# Fitting a nanobody to an acidic helical surface

How does a protein grip a surface crowded with glutamates? Carboxylates are costly to take out of water, so a binder must offer them charges or hydrogen bonds while reaching the nonpolar patches in between. That is the problem posed by a helical face of our target, a HEPN domain-containing protein from Archaeoglobaceae.

The target sequence: MEKAKIWLERAKADLKSAEVLIEVVPADSVYHSQQAVEKAIKAALSVKGIEVKEHRVSGLFYDEFVVLFPELEEIYGIAVELEKHWLKSRYPIDYSRGVWDPLRAYSPKDAESFFEMAKTFVLTLEEFLVREFGLKVNMKGEF

Our starting nanobody, of 113 residues: DVQLQASGGGSVQAGGSLRLSCVASQNLDSIRAIGWYRQVPGSQRERVALIVKDYGIYAGSVEGRFTISRDNAKNSIYLQMNNLKPEDSAVYYCRALLSLVYWGQGTQVTVSS

Here is the predicted structure of the unmutated complex.
């Protein structure tokens, strides 16, 4: 339970970073949005005593939570979508017609879209963990 | 509780278009996400499209052909389905994400070859 709270606090910190970066550095906003979702999933896994260090955790989230709690299906869709951007938001990537450049590839509108998805994910999963697992959360750090 | 009413299904030939509607009993601003799902008898439901605020997410099989949208004034979510294929034949459902899972009644879509 203590680790799950810390993971969620870190996820909310990523949401704050993502929000302020939307217009300034959209790629970094997308990075923080993806990180927020990843950390929220790690919070849920830690409630079950599962510790992982990898970045692609949506499959494990599905197996451990979504299968048992179909109400999570929509936020699973968000996790899958944002997980595509783990590498793309951070690194140049070669392809047949050139190089993917994260700093020029994401618009502020893209960043806002991913931020709203990440915010929905984190808030929904937090409420679920409070309701289903009795997680205690710090209301002073509201988002 | 949220009540959802889905409509707009029907029969079309392959390559045709249909527009599905889902009308919510509550203001859409209170709903975090709304999705369209489809089910063929004997199969599990699959997520076709999801809208978060004004941003859509699509299954790979329908990307580029289907568009999800919302009209808050009418409390409505739409699924515009273009270039329909026989494999799109299914019962289509809408579902709202809140603390309660609520399925609308399904609407049949049939695509003839």
């Amino acid at each position: 339970m203590e680790k799950a709270k810390i993971w969620l606090e870190r996820a909310k910190a990523d949401l704050k970073s993502a929000e302020v970066l939307i217009e300034v550095v959209p790629a970094d906003s997308v990075y923080h949005s993806q990180q927020a979702v990843e950390k929220a999933i790690k919070a849920a896994l830690s409630v079950k005593g599962i510790e992982v260090k990898e970045h692609r955790v949506s499959g494990l989230f599905y197996d451990e939570f979504v299968v048992l709690f179909p109400e999570l299906e929509e936020i699973y869709g968000i996790a899958v979508e944002l997980e595509k951007h783990w590498l793309k938001s951070r690194y140049p990537i070669d392809y047949s017609r050139g190089v993917w450049d994260p700093l020029r590839a994401y618009s502020p509108k893209d960043a806002e879209s991913f931020f709203e998805m990440a915010k929905t994910f984190v808030l929904t999963l937090e409420e679920f963990l409070v309701r289903e697992f009795g997680l205690k959360v710090n209301m002073k750090g509201e988002f | 509780d949220v009540q959802l009413q889905a409509s707009g299904g029907g029969s079309v030939q392959a390559g045709g278009s249909l527009r599905l509607s889902c009308v919510a009993s509550q203001n859409l601003d209170s709903i975090r996400a709304i999705g369209w799902y489809r089910q063929v008898p004997g199969s599990q439901r699959e997520r076709v499209a999801l809208i978060v605020k004004d941003y859509g997410i699509y299954a790979g099989s329908v990307e580029g052909r289907f568009t999800i949208s919302r009209d808050n004034a009418k409390n409505s979510i739409y699924l515009q389905m273009n270039n329909l294929k026989p494999e799109d034949s299914a019962v289509y459902y809408c579902r709202a994400l809140l603390s309660l899972v609520y399925w609308g009644q399904g609407t049949q879509v049939t695509v003839s070859s």

Every structure and outcome here comes from a computational prediction, and none from an experiment. Numbering runs sequentially along each chain and follows no antibody scheme.

At the start, the binder's Arg32, Arg47, Lys53 and Arg95 pair with the target's Glu127, Glu73, Glu116 and Glu74, respectively. The binder's Val52 and Ile57 cover the target's Ile78 and Met117. Each trial alters the best design so far, which we call the reference, and is judged against it. Substitutions are always in the binder.

1. The R32E and R95K variant is likely to bind far less avidly than the reference. Arg32 in CDR1 pairs with target Glu127, while Arg95 in CDR3 engages target Glu74 and the Pro70 backbone. The variant has no reliable placement. Glutamate probably brings repulsion, and lysine may not reproduce arginine's hydrogen bonds, but we cannot separate the two effects.

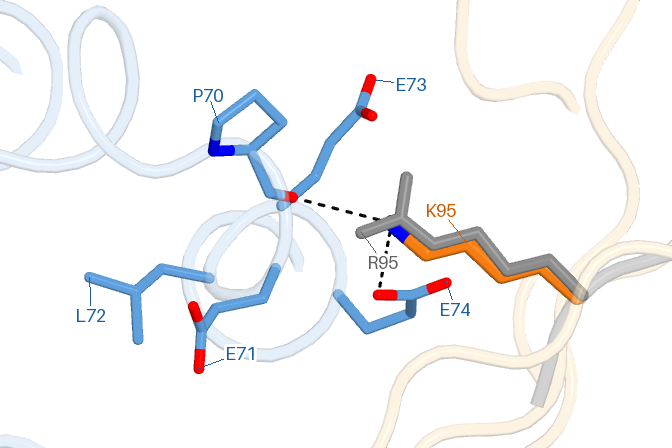
R95K near target Pro70, Glu73 and Glu74, with the old side chain gray, the new one orange and target residues blue. These views use one predicted model apiece and draw its polar contacts as dashes; some don't hold up in repeat predictions, and the text doesn't count them.

2. The short version for V52P and Y55R: predicted binding is much worse. In CDR2, Val52 rests on target Ile78 and Met117, and Tyr55 on target Ser113 and Glu116. No clear complex emerges afterward. Proline may distort the backbone, and arginine, despite its attractive charge, may be a poor replacement for a flat ring.

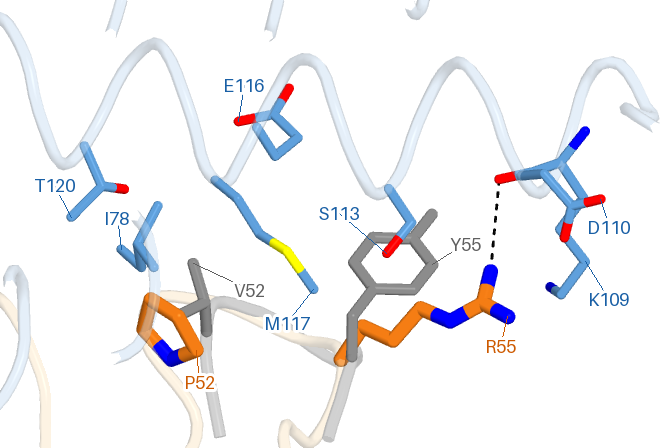
Y55R and V52P with target Ile78, Ser113, Glu116 and Met117.

3. The expected consequence of V52I and L97T is weakened binding. Val52 sits on the target's nonpolar patch, and Leu97 in CDR3 lies against target Glu74 and Thr124. The new contacts are uncertain, so we can only infer that isoleucine crowds the patch or that threonine branches too near the backbone to fit.

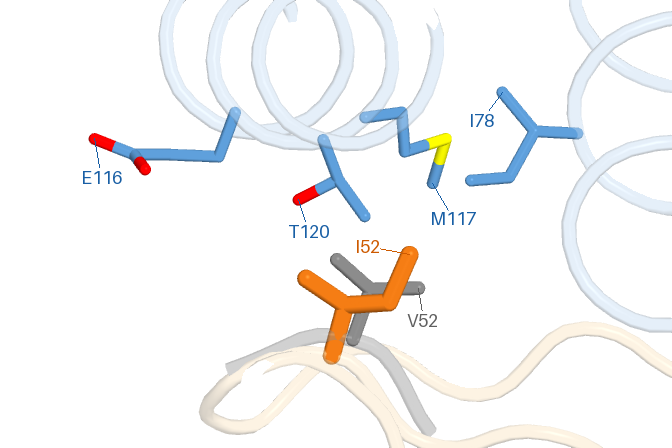
V52I beside target Ile78, Met117 and Thr120.

4. Carrying K53E and L97V, the binder forms a modelled interaction far weaker than that of the reference. Its position on the target is unresolved. Lys53 in CDR2 makes a salt bridge with target Glu116, so reversing its charge plausibly sets acid against acid. Valine may also fall short of the surface that Leu97 covers.

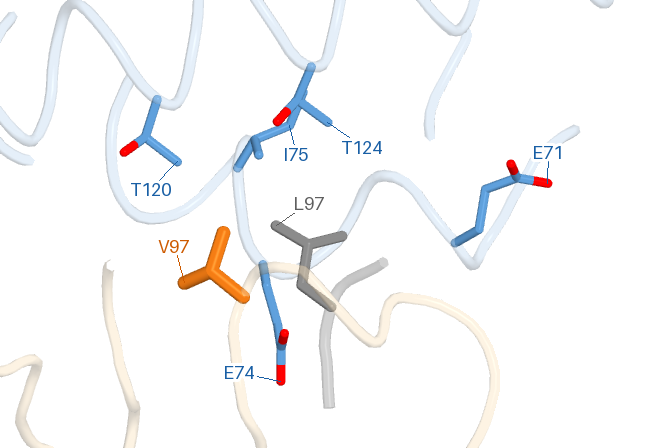
L97V with target Glu74, Ile75 and Thr124.

5. The predicted effect of L50I and K53N on binding is detrimental. Leu50 in CDR2 leans on target Glu74, and isoleucine changes the shape offered there. Asparagine removes the charge that pairs with target Glu116. Either could matter, and there is no dependable structure of the new complex to tell us which.

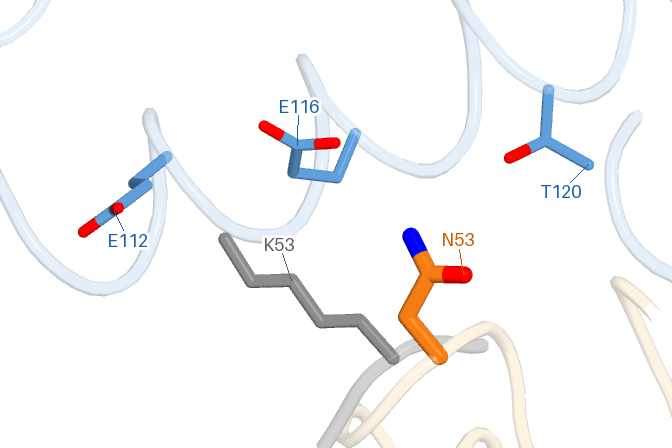
K53N near target Glu112, Glu116 and Thr120.

6. The L50H and V52S variant is expected to bind much less avidly than the reference. Two nonpolar side chains, which cover target Glu74, Ile78 and Met117, become polar together, and the model settles on no binding geometry. A reasonable inference is that even this acidic site needs some hydrophobic contact.

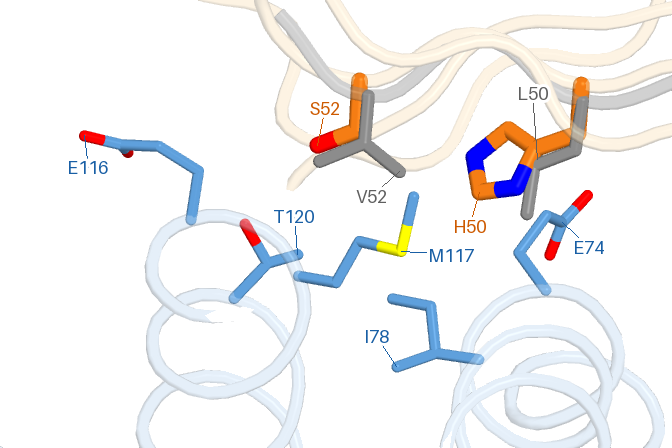
V52S and L50H, overlaid on the reference pose, with target Glu74, Ile78 and Met117.

7. For S99Y and V101Q, the short version is worse predicted binding. In CDR3, Ser99 only grazes target Glu71 and Arg131, while Val101 sits against that same glutamate. The variant cannot be placed with assurance. Perhaps the larger side chains are hard to accommodate at this edge of the site.

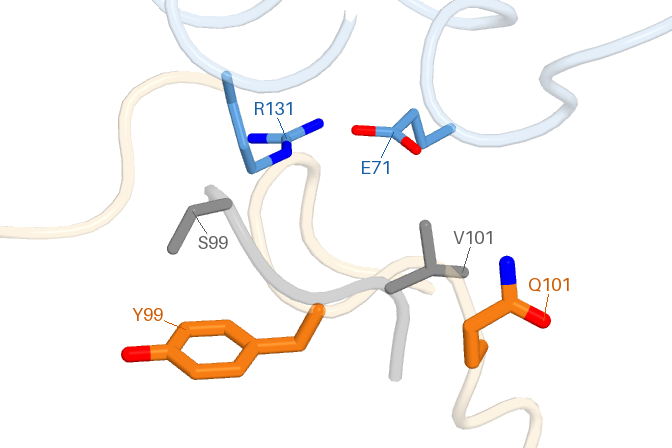
V101Q and S99Y, superimposed on the reference pose, beside target Glu71 and Arg131.

8. The computed consequence of R32Y and R95N is weaker binding. Both replacements can form hydrogen bonds, but neither can keep the arginines' salt bridges to target Glu127 and Glu74. Lost charge pairing is a plausible explanation, although we have no trustworthy view of what the new residues touch.

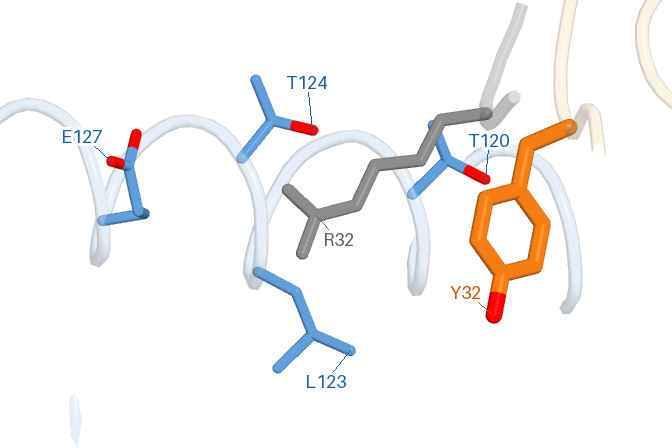
R32Y with target Thr120, Thr124 and Glu127.

9. With Y55N and I57V, the binder is predicted to hold the target more weakly than the reference does. Both CDR2 side chains shrink. Tyr55 lies along target Ser113 and Glu116, and Ile57 touches target Ile78, Glu81 and Met117. The new arrangement is unclear, but it probably covers less of those helices.

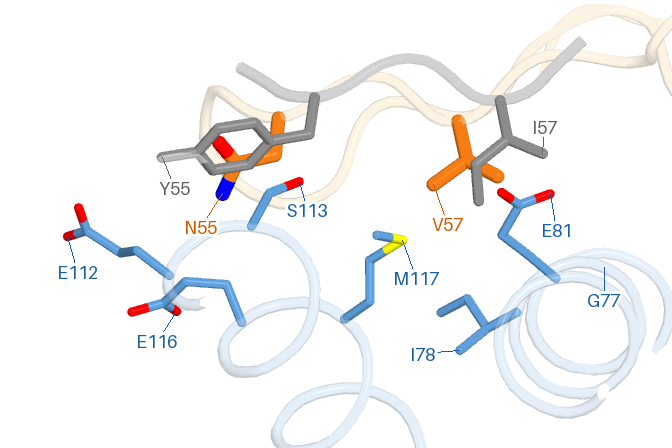
I57V and Y55N among target Ile78, Glu81, Ser113, Glu116 and Met117.

10. The effect of Y55D and S99G on modelled binding is unfavorable, so the starting design remains our reference. No well-defined complex results. Aspartate replaces a ring with a negative charge near target Glu116, which probably repels it. Ser99 has little contact to lose, though glycine could loosen CDR3.

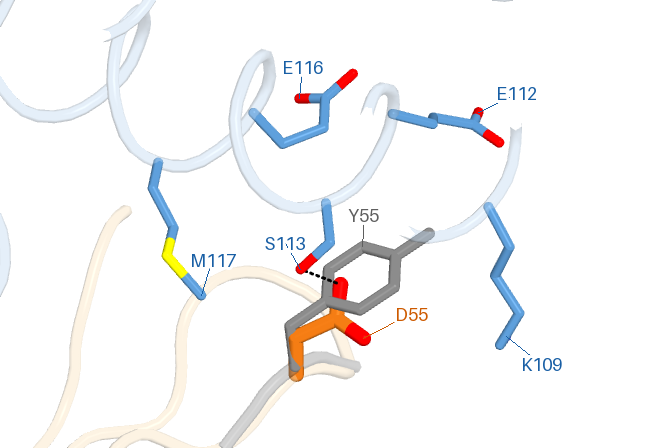
Y55D near target Glu112, Ser113 and Glu116.

11. The I34F and L98R variant is predicted to bind far more avidly than the reference, and both substitutions carry forward. Neither position, in CDR1 and CDR3 respectively, touches the target steadily before or after. Elsewhere, binder Leu50 gains contact with target Gly77, and binder Tyr55 now lies against target Glu81 and hydrogen bonds to it. Binder Lys53 loses its salt bridge, and binder Ile57 leaves target Ile78. These contacts do not readily explain so large a gain. Phenylalanine might adjust the support beneath the loops, and arginine might add general attraction to the acidic face.

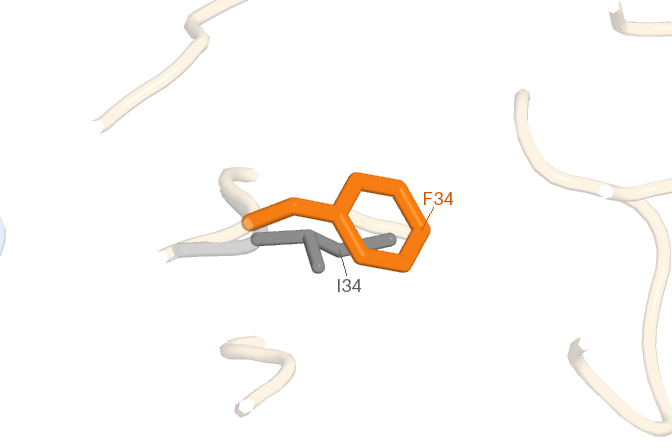
I34F, with no target residue close enough to be drawn.

12. In short, Y55W and I57R give much worse predicted binding. Tyr55 in this reference hydrogen bonds to target Glu81 and touches target Ser113, Phe114 and Met117; Ile57 also meets that glutamate. The variant finds no convincing fit. Tryptophan lacks the hydroxyl, and two enlarged neighbors may crowd the surface.

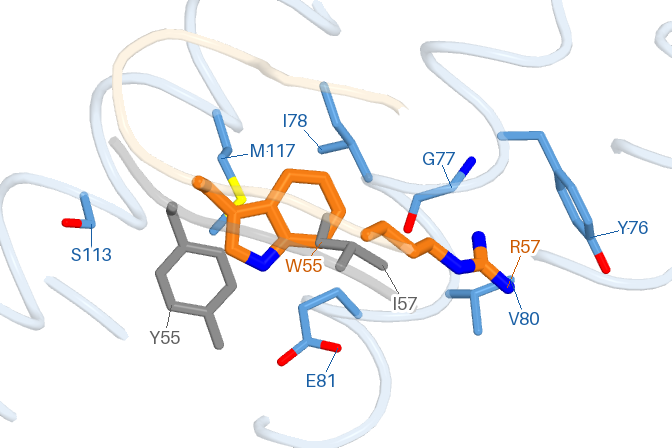
Y55W and I57R with target Ile78, Glu81, Ser113 and Met117.

13. The expected consequence of I57S and Y102K is strengthened binding, making this the new reference. Ser57 keeps the contact with target Glu81, and Lys102 in CDR3 reaches target Pro70, whereas tyrosine had no steady partner. The whole binder shifts. Its Arg32 gives up bonds to target Thr124 and Glu127 for a hydrogen bond to Thr120, its Arg47 moves its packing from target Glu73 to Gly77, and its Leu50 gains target Ile78. Added positive charge or the new seating may help, but neither substitution can take the credit alone.

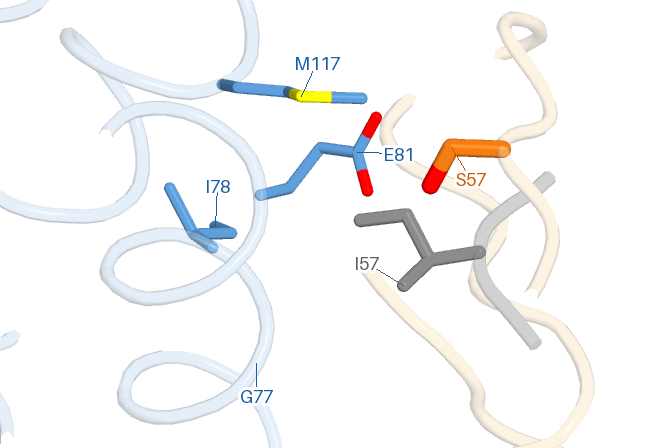
I57S beside target Gly77, Ile78, Glu81 and Met117.

14. Carrying G56P and L97N, the binder forms a stronger predicted interaction than the reference, and we keep both. By now Leu97 only brushes the target, whereas Asn97 rests on target Glu74 and hydrogen bonds to Thr124. An amide may suit this polar spot in a way that threonine and valine, tried in the starting design, may not. Position 56 in CDR2 has no lasting contact either way, though proline could stiffen the loop.

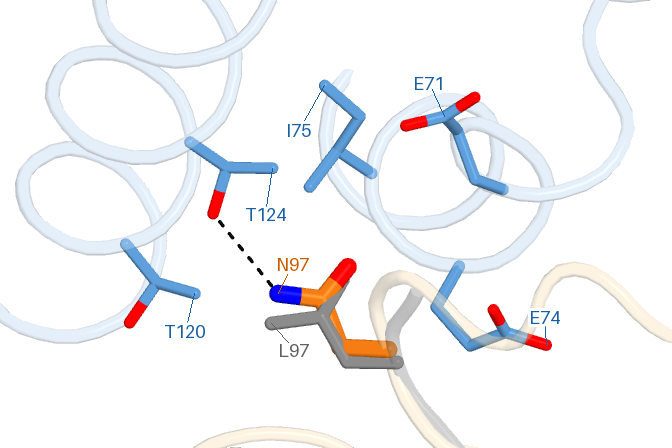
L97N with target Glu74, Thr120 and Thr124.

15. The computed effect of R95Y and R98Y on binding is severely detrimental. Arg95 still holds target Glu74 and the Pro70 backbone. In this reference Arg98 is engaged too, with a salt bridge to target Glu127 and a backbone hydrogen bond to target Glu71. The variant's placement is uncertain, but losing both charge pairs is a likely cause.

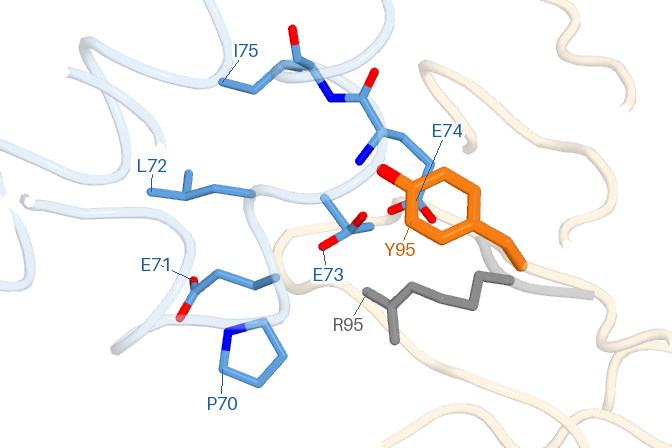
R95Y, laid onto the reference pose, near target Pro70, Glu73 and Glu74.

16. The A96R and L100F variant is expected to bind far less avidly than the reference. In CDR3, Ala96 scarcely reaches target Glu74, and Leu100 lies on target Glu71. No reliable complex shows their replacements. The added bulk may disrupt the loop, outweighing any benefit from another positive charge.

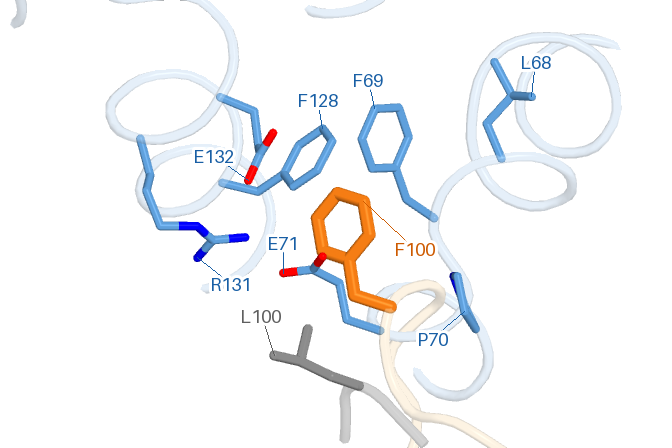
L100F, overlaid on the reference pose, with target Phe69, Glu71, Phe128 and Arg131.

17. The short version for Y55Q and R95N: binding is computed to be far worse. Tyr55 now hydrogen bonds to target Glu112 and lies across Ser113 and Glu116, while binder Arg95 pairs with target Glu74. The new contacts are unresolved, but amides presumably replace neither the ring's broad surface nor the arginine's charge.

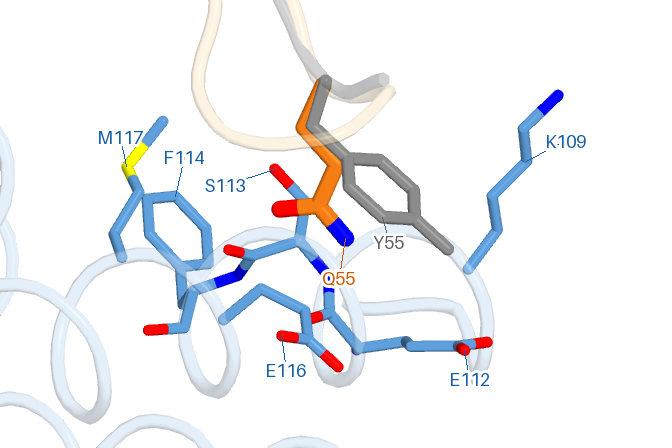
Y55Q, superimposed on the reference pose, near target Glu112, Ser113 and Glu116.

18. The predicted consequence of Y55T and A96K is greatly weakened binding, with no settled geometry. Threonine is probably too short to reach target Glu112 as Tyr55 does. Lysine, like arginine before it, puts a long charged chain where Ala96 just skims target Glu74, and there may be no room.

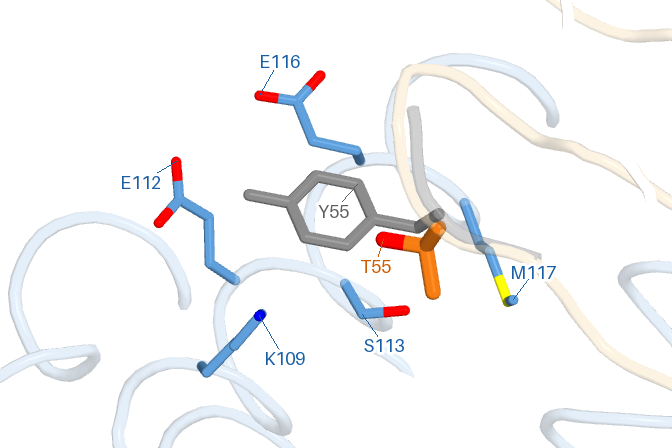
Y55T, laid onto the reference pose, with target Glu112, Ser113 and Glu116.

The best design overall comes from trial 14 and carries I34F, G56P, I57S, L97N, L98R and Y102K. It is predicted to bind far better than the start, with a confidently modelled interface.

Its sequence: DVQLQASGGGSVQAGGSLRLSCVASQNLDSIRAFGWYRQVPGSQRERVALIVKDYPSYAGSVEGRFTISRDNAKNSIYLQMNNLKPEDSAVYYCRANRSLVKWGQGTQVTVSS

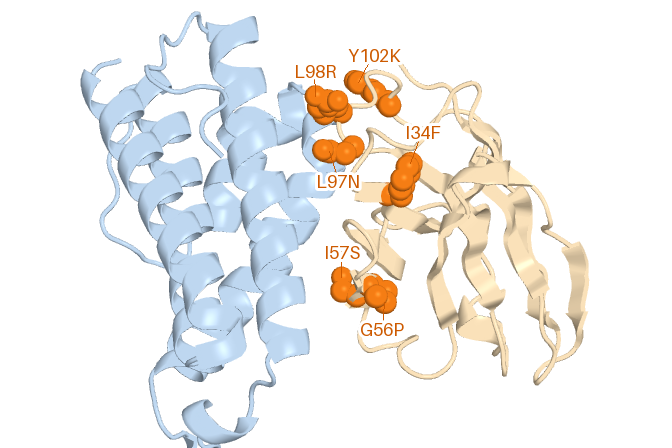
The final complex, with the target pale blue, the binder pale orange and side chains that differ from the start as orange spheres.

So what does this target want? The predictions favor positive charges placed where they meet glutamates: binder Arg95 at target Glu74, binder Arg98 at target Glu127, and binder Lys53 and Arg32 at target Glu116, although that last arginine also sits near the like charge of target Lys119. They favor modest nonpolar side chains, the binder's Leu50 and Val52, over the target patch around Ile78 and Met117, and tyrosine at binder position 55, offering both a ring and a hydroxyl.

Around these, the binder's Tyr37 and Asn97 hydrogen bond to target Glu74 and Thr124, and its Leu100, Lys102 and Trp103 cover target Glu71, Pro70 and Glu73. Binder Phe34 and Pro56 may help indirectly.

The predictions disfavor designs that put acids opposite the glutamates, replace the binder's Tyr55 or Arg95, reshape its Leu50 or Val52, or swap its Ala96 for a long basic residue. Because every substitution comes paired with another, these preferences remain inferences. Together, they favor a binder whose positive charges reach their partners while its nonpolar contacts stay intact.